# Tuning a nanobody against a bacterial nucleotidyltransferase domain protein

The target is a bacterial nucleotidyltransferase domain-containing protein.

Target sequence: MIKGISEKEEKIIKNILAKYPYDFYAYGSRVKGDFTRASDLDILLMSDGEILQSDIEKIKNEFNESKVPYRVNISRRDKMEDYFFKLIEADLVKV

Starting nanobody, numbered sequentially along the chain: QVQLVESGGGSVQAGGSLRLSCAASGSTSGLLMVGWFRQAPGKEREGVAALKVSDGRTYYANSVKGRFTVSLDNAKNTVYLQMNSLKPEDTALYYCAARFNIVDRLGLSYEETYWGQGTQVTVSA

In silico complex, binder last:
């Protein structure tokens, strides 16, 4: 469950992400821990197939143009070392 | 280029405490996460603790929860690991790591991890 987002914001987020052939997971303070209304939304992108950096840039731009009022950060699982991933793995919530 | 230099390792008796420091030199623009990792002889490297820079969220391996605390001092560009109630199984070479978002000259962004050389922690029974 992503904390501190409205149903309207959640729908926007899911509609943007659904355009792409990736799995997306939230983590960080909005999933567990203390967050503020200004807190970033941290997303980890996963795929069994090829991840295109151009898609990530498009997603970031769509969020910048949307009414979602906080920054959405996107990290790639395929660029994250396993030992970093294992630390955050239990916090992941599928978006 | 970012360089990471660990310090604060040493020998301590079980139940003791140590504080590790990791000083970053160079630009910290784009810093995403900082963390501590360890490797005991004959074992694979494992994550110990990490801190997400954007919101301060901390993460800990189950084996160290409640005993270790990771923190970041932005003014000093220094990451700390406070290790309390140390056990012999905490004996390892401890590494600092930092993940950055790097923007190249063409404006494309990449994530990259930089590692320190490690500092030895030895906990005797």
């Amino acid at each position: 469950m992503i904390k501190g987002i409205s149903e309207k914001e959640e729908k926007i987020i899911k509609n943007i992400l659904a355009k792409y052939p990736y799995d997306f997971y939230a983590y960080g303070s909005r999933v567990k821990g203390d967050f503020t209304r200004a807190s970033d939304l941290d997303i980890l992108l996963m795929s069994d197939g090829e991840i295109l950096q151009s898609d990530i840039e498009k997603i970031k731009n769509e969020f910048n143009e949307s009414k979602v009022p906080y920054r959405v950060n996107i990290s790639r699982r395929d660029k994250m070392e396993d030992y970093f991933f294992k630390l955050i793995e239990a916090d992941l919530v599928k978006v | 280029q970012v360089q990471l230099v660990e310090s604060g390792g040493g020998s301590v008796q079980a139940g003791g405490s140590l504080r590790l420091s990791c000083a970053a030199s160079g630009s910290t623009s784009g810093l995403l996460m900082v963390g501590w990792f360890r490797q005991a002889p004959g074992k694979e490297r494992e994550g110990v603790a990490a801190l997400k820079v954007s919101d301060g969220r901390t993460y800990y391996a189950n084996s160290v929860k409640g005993r270790f605390t990771v923190s970041l001092d932005n003014a000093k560009n220094t990451v700390y690991l406070q290790m309390n109630s140390l056990k012999p199984e905490d004996t390892a070479l401890y590494y600092c790591a930092a993940r950055f978002n790097i923007v190249d000259r063409l404006g494309l962004s990449y994530e990259e991890t930089y590692w320190g050389q490690g500092t030895q922690v030895t906990v005797s029974a």

Every structure and binding effect described here is a computational prediction rather than a measurement.

## CDR2 and the target loop around S29

The first mutant combined R57T in CDR2 with S109T in CDR3, and was predicted to perform better than the starting nanobody. T57 gave up arginine's salt bridge to target D91, but still packed against target G28 and K32 and added a hydrogen bond to the S29 backbone. T109 hydrogen-bonded to target K60 as well as serine's partners, Q53 and E57. Either threonine could have helped, and the pair became the working design.

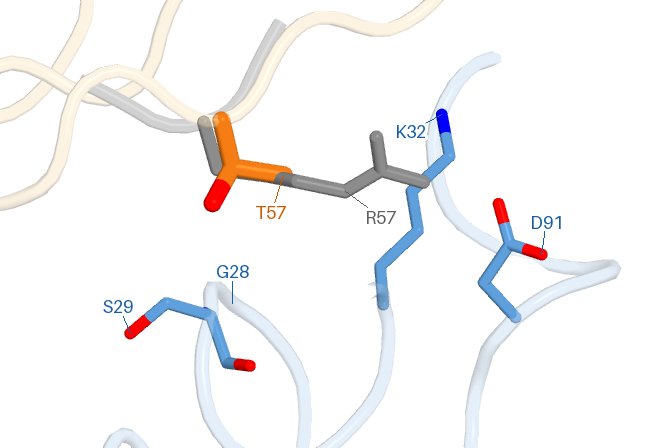
R57T beside target G28, S29, K32 and D91, with the old side chain gray, the new one orange and target residues blue. Dashes in these pictures mark polar contacts in a single prediction; the description keeps to bonds found in a majority of the models.

With T57I and E111L, predicted binding fell sharply. No reliable pose emerged. Both mutations replaced polar groups with hydrocarbon where the nanobody had hydrogen-bonded to the target, at the S29 backbone and at S75, a plausible but unconfirmed cause.

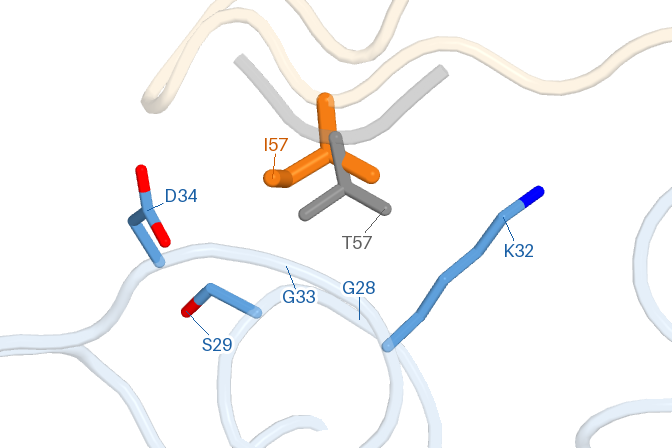
T57I near target G28, S29 and K32.

Modelled affinity after T57Q and E111K was also greatly reduced, again without a trustworthy pose. Staying polar was not enough: glutamine may have been too long for the loop, or lysine unwelcome near target R76.

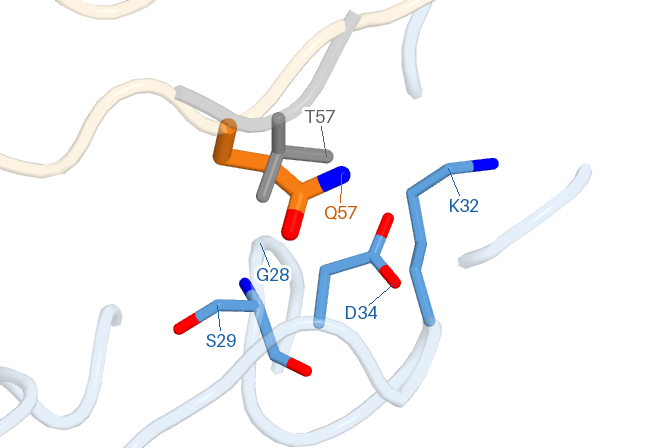
T57Q near target G28, S29 and K32.

## Positions 111 and 52

E111Q alone weakened predicted binding. In CDR3, glutamine kept glutamate's packing and hydrogen bond with target S75, and added a bond to the target's I74 backbone. These contacts did not explain the decline.

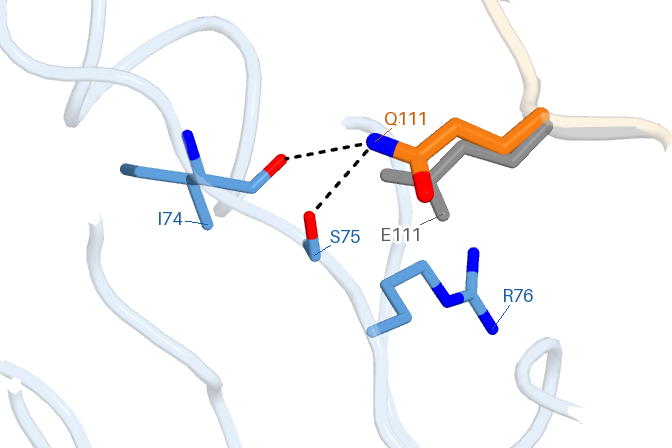
E111Q beside target I74, S75 and R76.

The CDR2 mutant K52V was computed to outperform the working design. Lysine had packed against target Y27, G28 and D42 and formed a salt bridge with D42, whereas valine touched only Y27. Nearby, the nanobody's S54 picked up a hydrogen bond to D42, and its A50 met target F84. A compact hydrophobic residue may have let this surface settle closer. K52V was kept.

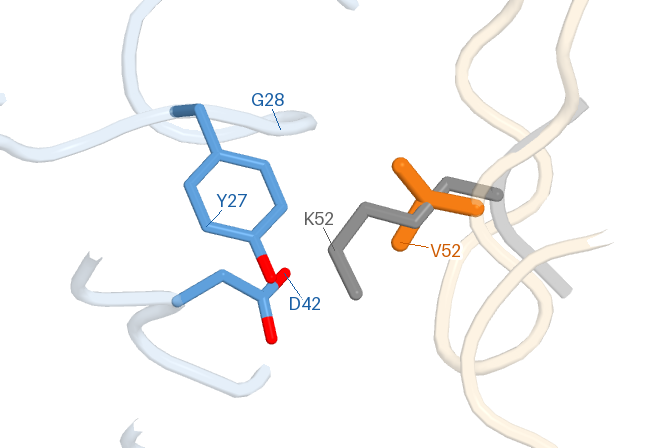
K52V with target Y27, G28 and D42.

V52Y with E111P was predicted to bind far less strongly, and could not be placed with confidence. Tyrosine may have crowded target Y27, while proline may have distorted CDR3 where E111 now bonded to the target's R76 backbone.

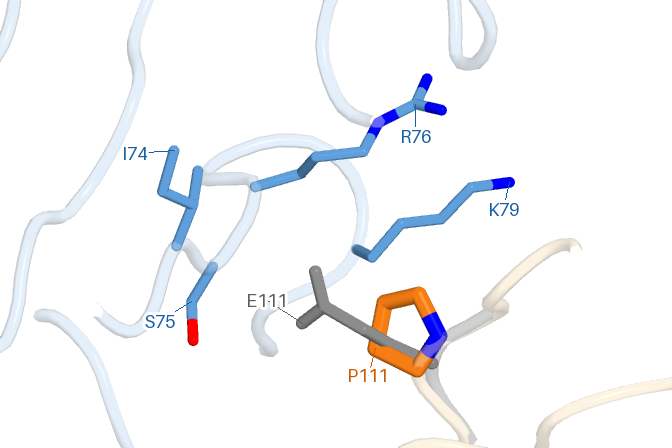
E111P, laid onto the earlier design's pose, near target I74, S75, R76 and K79.

## Position 99 and the patch around target M80

Predicted affinity after T57S and R99Y was reduced. S57 kept the backbone bond to target S29 but lost the packing on K32. In CDR3, Y99 still lay against target M80 and F84, but lacked arginine's salt bridge to E81 and hydrogen bond to the K79 backbone. Either mutation could have been responsible.

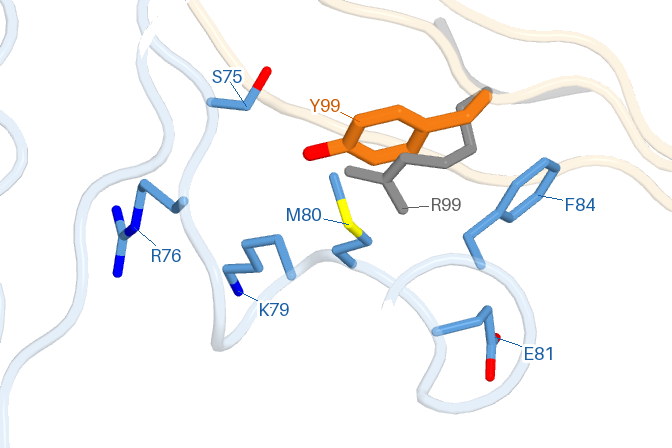
R99Y among target K79, M80, E81 and F84.

With R99M alone, modelled binding also weakened. Methionine retained only the contact with target M80, and the nanobody's T113 lost its hydrogen bond to target E81. Methionine seemingly offered too little packing to repay the lost polar contacts.

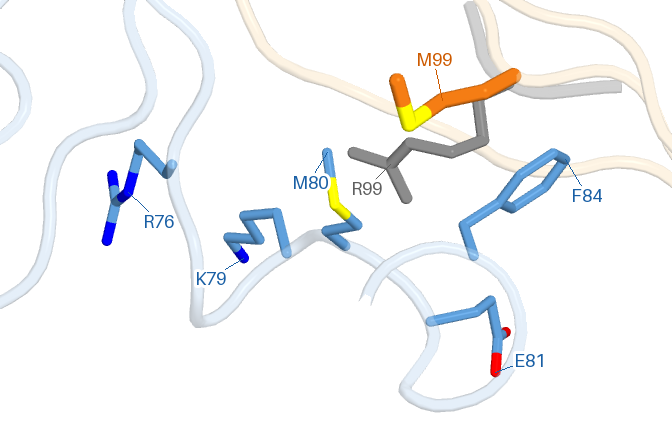
R99M among target K79, M80, E81 and F84.

## The target's K32, K60 and F84

The mutant pairing T58V with N101D performed better than the working design in the prediction. In CDR2, V58 only grazed target K32, losing a backbone hydrogen bond. In CDR3, D101 turned a faint contact with target K60 into a salt bridge. That charge pairing was the likelier benefit, though it was not tested separately. Both mutations were carried forward.

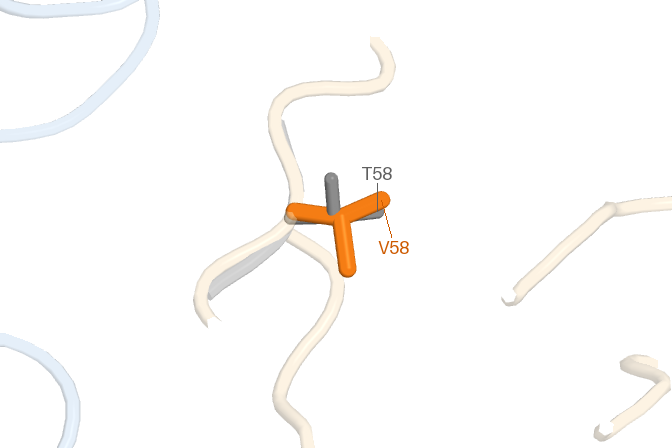
T58V, with no target residue close enough to be drawn.

G35R with S54R was expected to bind much less strongly. No dependable pose was found. The nanobody's G35, in CDR1, had just brushed target F84, and its S54 had rested against target D40. A long, charged side chain may not have fitted one or both sites.

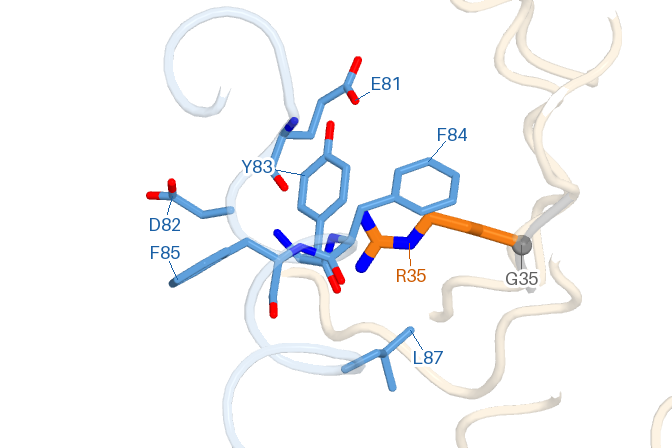
G35R, laid onto the earlier design's pose, near target E81, Y83, F84 and L87.

## CDR3 along the target's S75 strand

After V53A, V58T, R99F and E111Q together, predicted affinity improved. Position 53 made no lasting target contact with either residue, while restoring T58 recovered the backbone bond to target K32. F99 traded arginine's polar contacts for broad packing across target S75, K79, M80 and F84. Q111 bonded to the target backbone at I74 as well as R76.

Since E111Q had lost on its own earlier, its value may have depended on its surroundings, perhaps the neighboring F99. No single mutation could take the credit, and all four entered the working design.

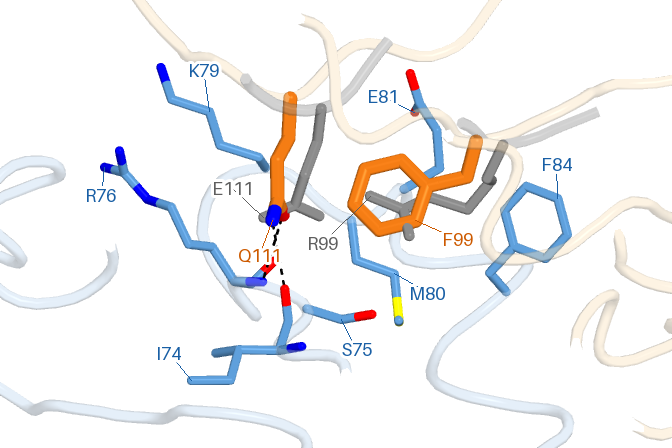
R99F and E111Q against target I74, S75, R76, K79, M80 and F84.

With Q111D, computed binding dropped steeply. Aspartate kept the bond to the target's R76 backbone, but lost the one to I74 and the packing on R76. Glutamate had been tolerated here, so shorter reach seemed a better explanation than charge alone.

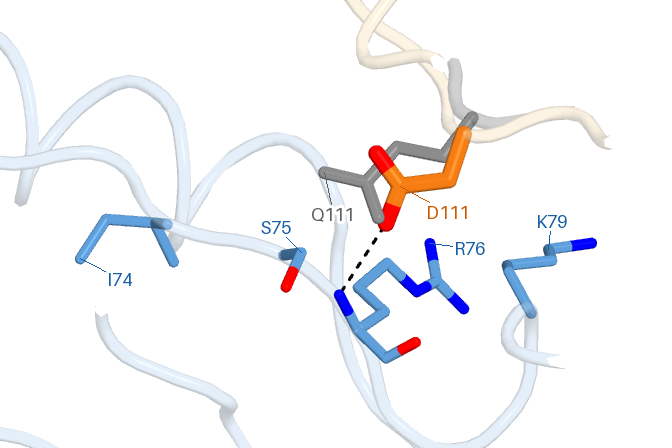
Q111D beside target I74, S75, R76 and K79.

## The rims of the interface

The D55G and L108R mutant was predicted to beat the working design. In CDR2, D55 had hydrogen-bonded to target S29 but sat close to the like-charged target D42. Glycine gave up those bonds and presumably relieved the repulsion. In CDR3, R108 made glancing contact with target E57, where leucine had made no steady contact. Both were kept, their separate contributions unknown.

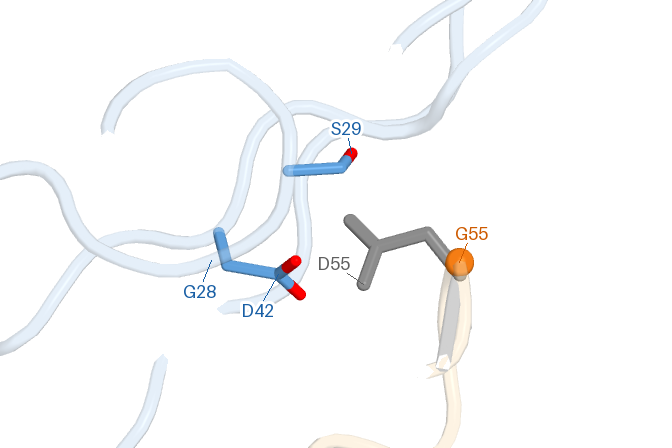
D55G near target G28, S29 and D42.

G55M with A97L was predicted to bind about as strongly as the working design. M55 packed on target S29 and S39, and L97 in CDR3 reached target E81 in addition to F84. However, the framework's F37 lost contact with target F84, perhaps offsetting the added packing. Neither mutation was adopted.

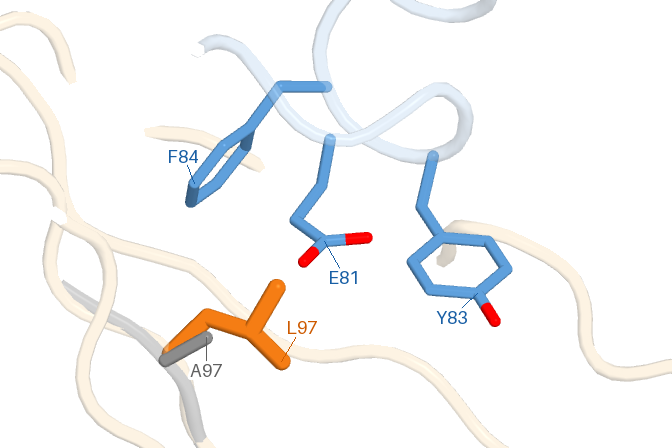
A97L beside target E81, Y83 and F84.

Modelled affinity after S54H and Y59T, both in CDR2, was reduced. H54 only skimmed target D40, where serine had packed. Y59 had spanned target K32, L87, I88 and D91 while bonding to the G28 backbone, but threonine reached only L87. Losing the ring's reach was the likelier cause.

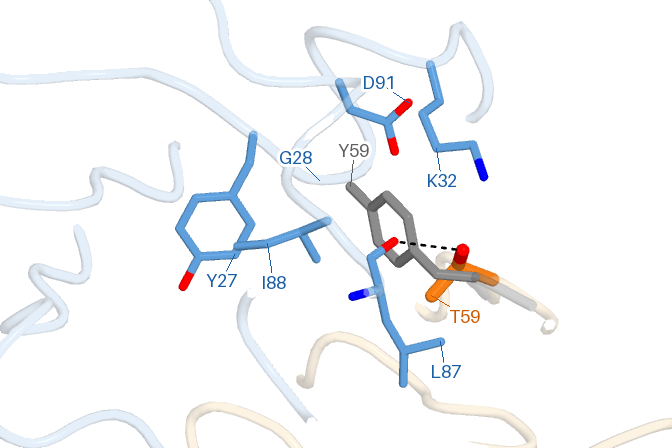
Y59T among target G28, K32, L87, I88 and D91.

With G35R and D101L, predicted binding weakened greatly. The nanobody shifted to a different pose, with R35 against target P21 and L101 against target N15, and the salt bridge to target K60 was gone. Both mutants containing G35R fared badly, hinting at crowding near target F84, though it was never tested alone.

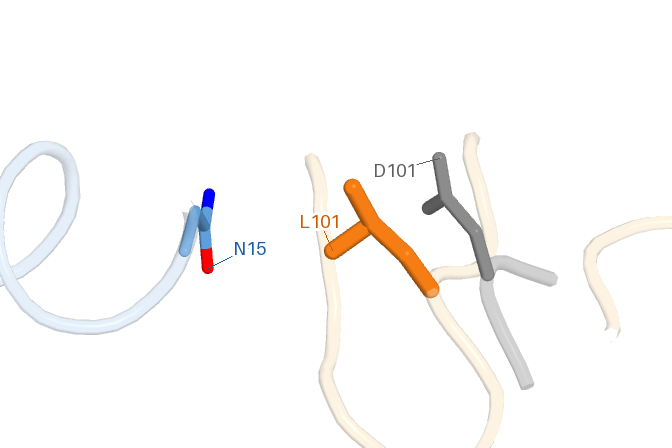
D101L near target N15, with the old binder laid onto the new pose.

## What this target wants

The best design overall was the one reached with D55G and L108R. It carried K52V, V53A, D55G, R57T, R99F, N101D, L108R, S109T and E111Q, and was predicted to bind far better than the starting nanobody, with a confidently modelled interface.

Final sequence: QVQLVESGGGSVQAGGSLRLSCAASGSTSGLLMVGWFRQAPGKEREGVAALVASGGTTYYANSVKGRFTVSLDNAKNTVYLQMNSLKPEDTALYYCAAFFDIVDRLGRTYQETYWGQGTQVTVSA

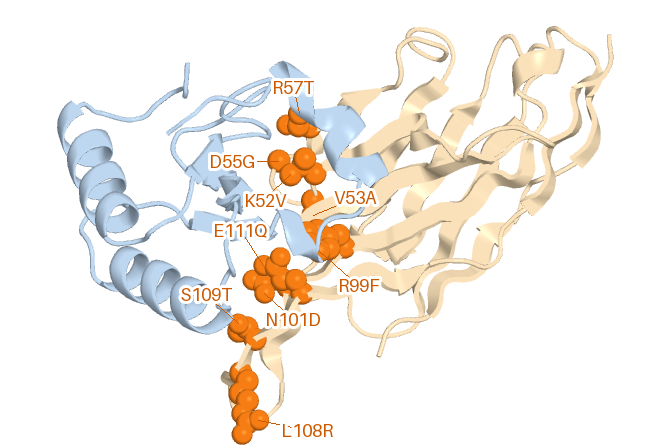
The whole final complex, with the target pale blue, the nanobody pale orange and side chains that differ from the start as orange spheres.

The predictions favored a hydrophobic core, with the nanobody's M33, F37, A50 and A97 around target F84, and F99 spread over target S75, K79 and M80. In CDR2, they favored compact valine at 52 against target Y27, threonines at 57 and 58 along the target's G28 to K32 loop, and tyrosine at 59 reaching L87 and I88. In CDR3, they favored an acid at 101 for target K60, threonine at 109 for target Q53 and E57, and, alongside F99, glutamine at 111 for the target's strand backbone.

The clearest substitutions to avoid were aspartate at 111 and methionine at 99. With less certainty, because these were tested in combinations, the predictions also disfavored arginine at 35, bulky residues at 52, 54 or 57, a small residue at 59, and an acid at 55 beside target D42.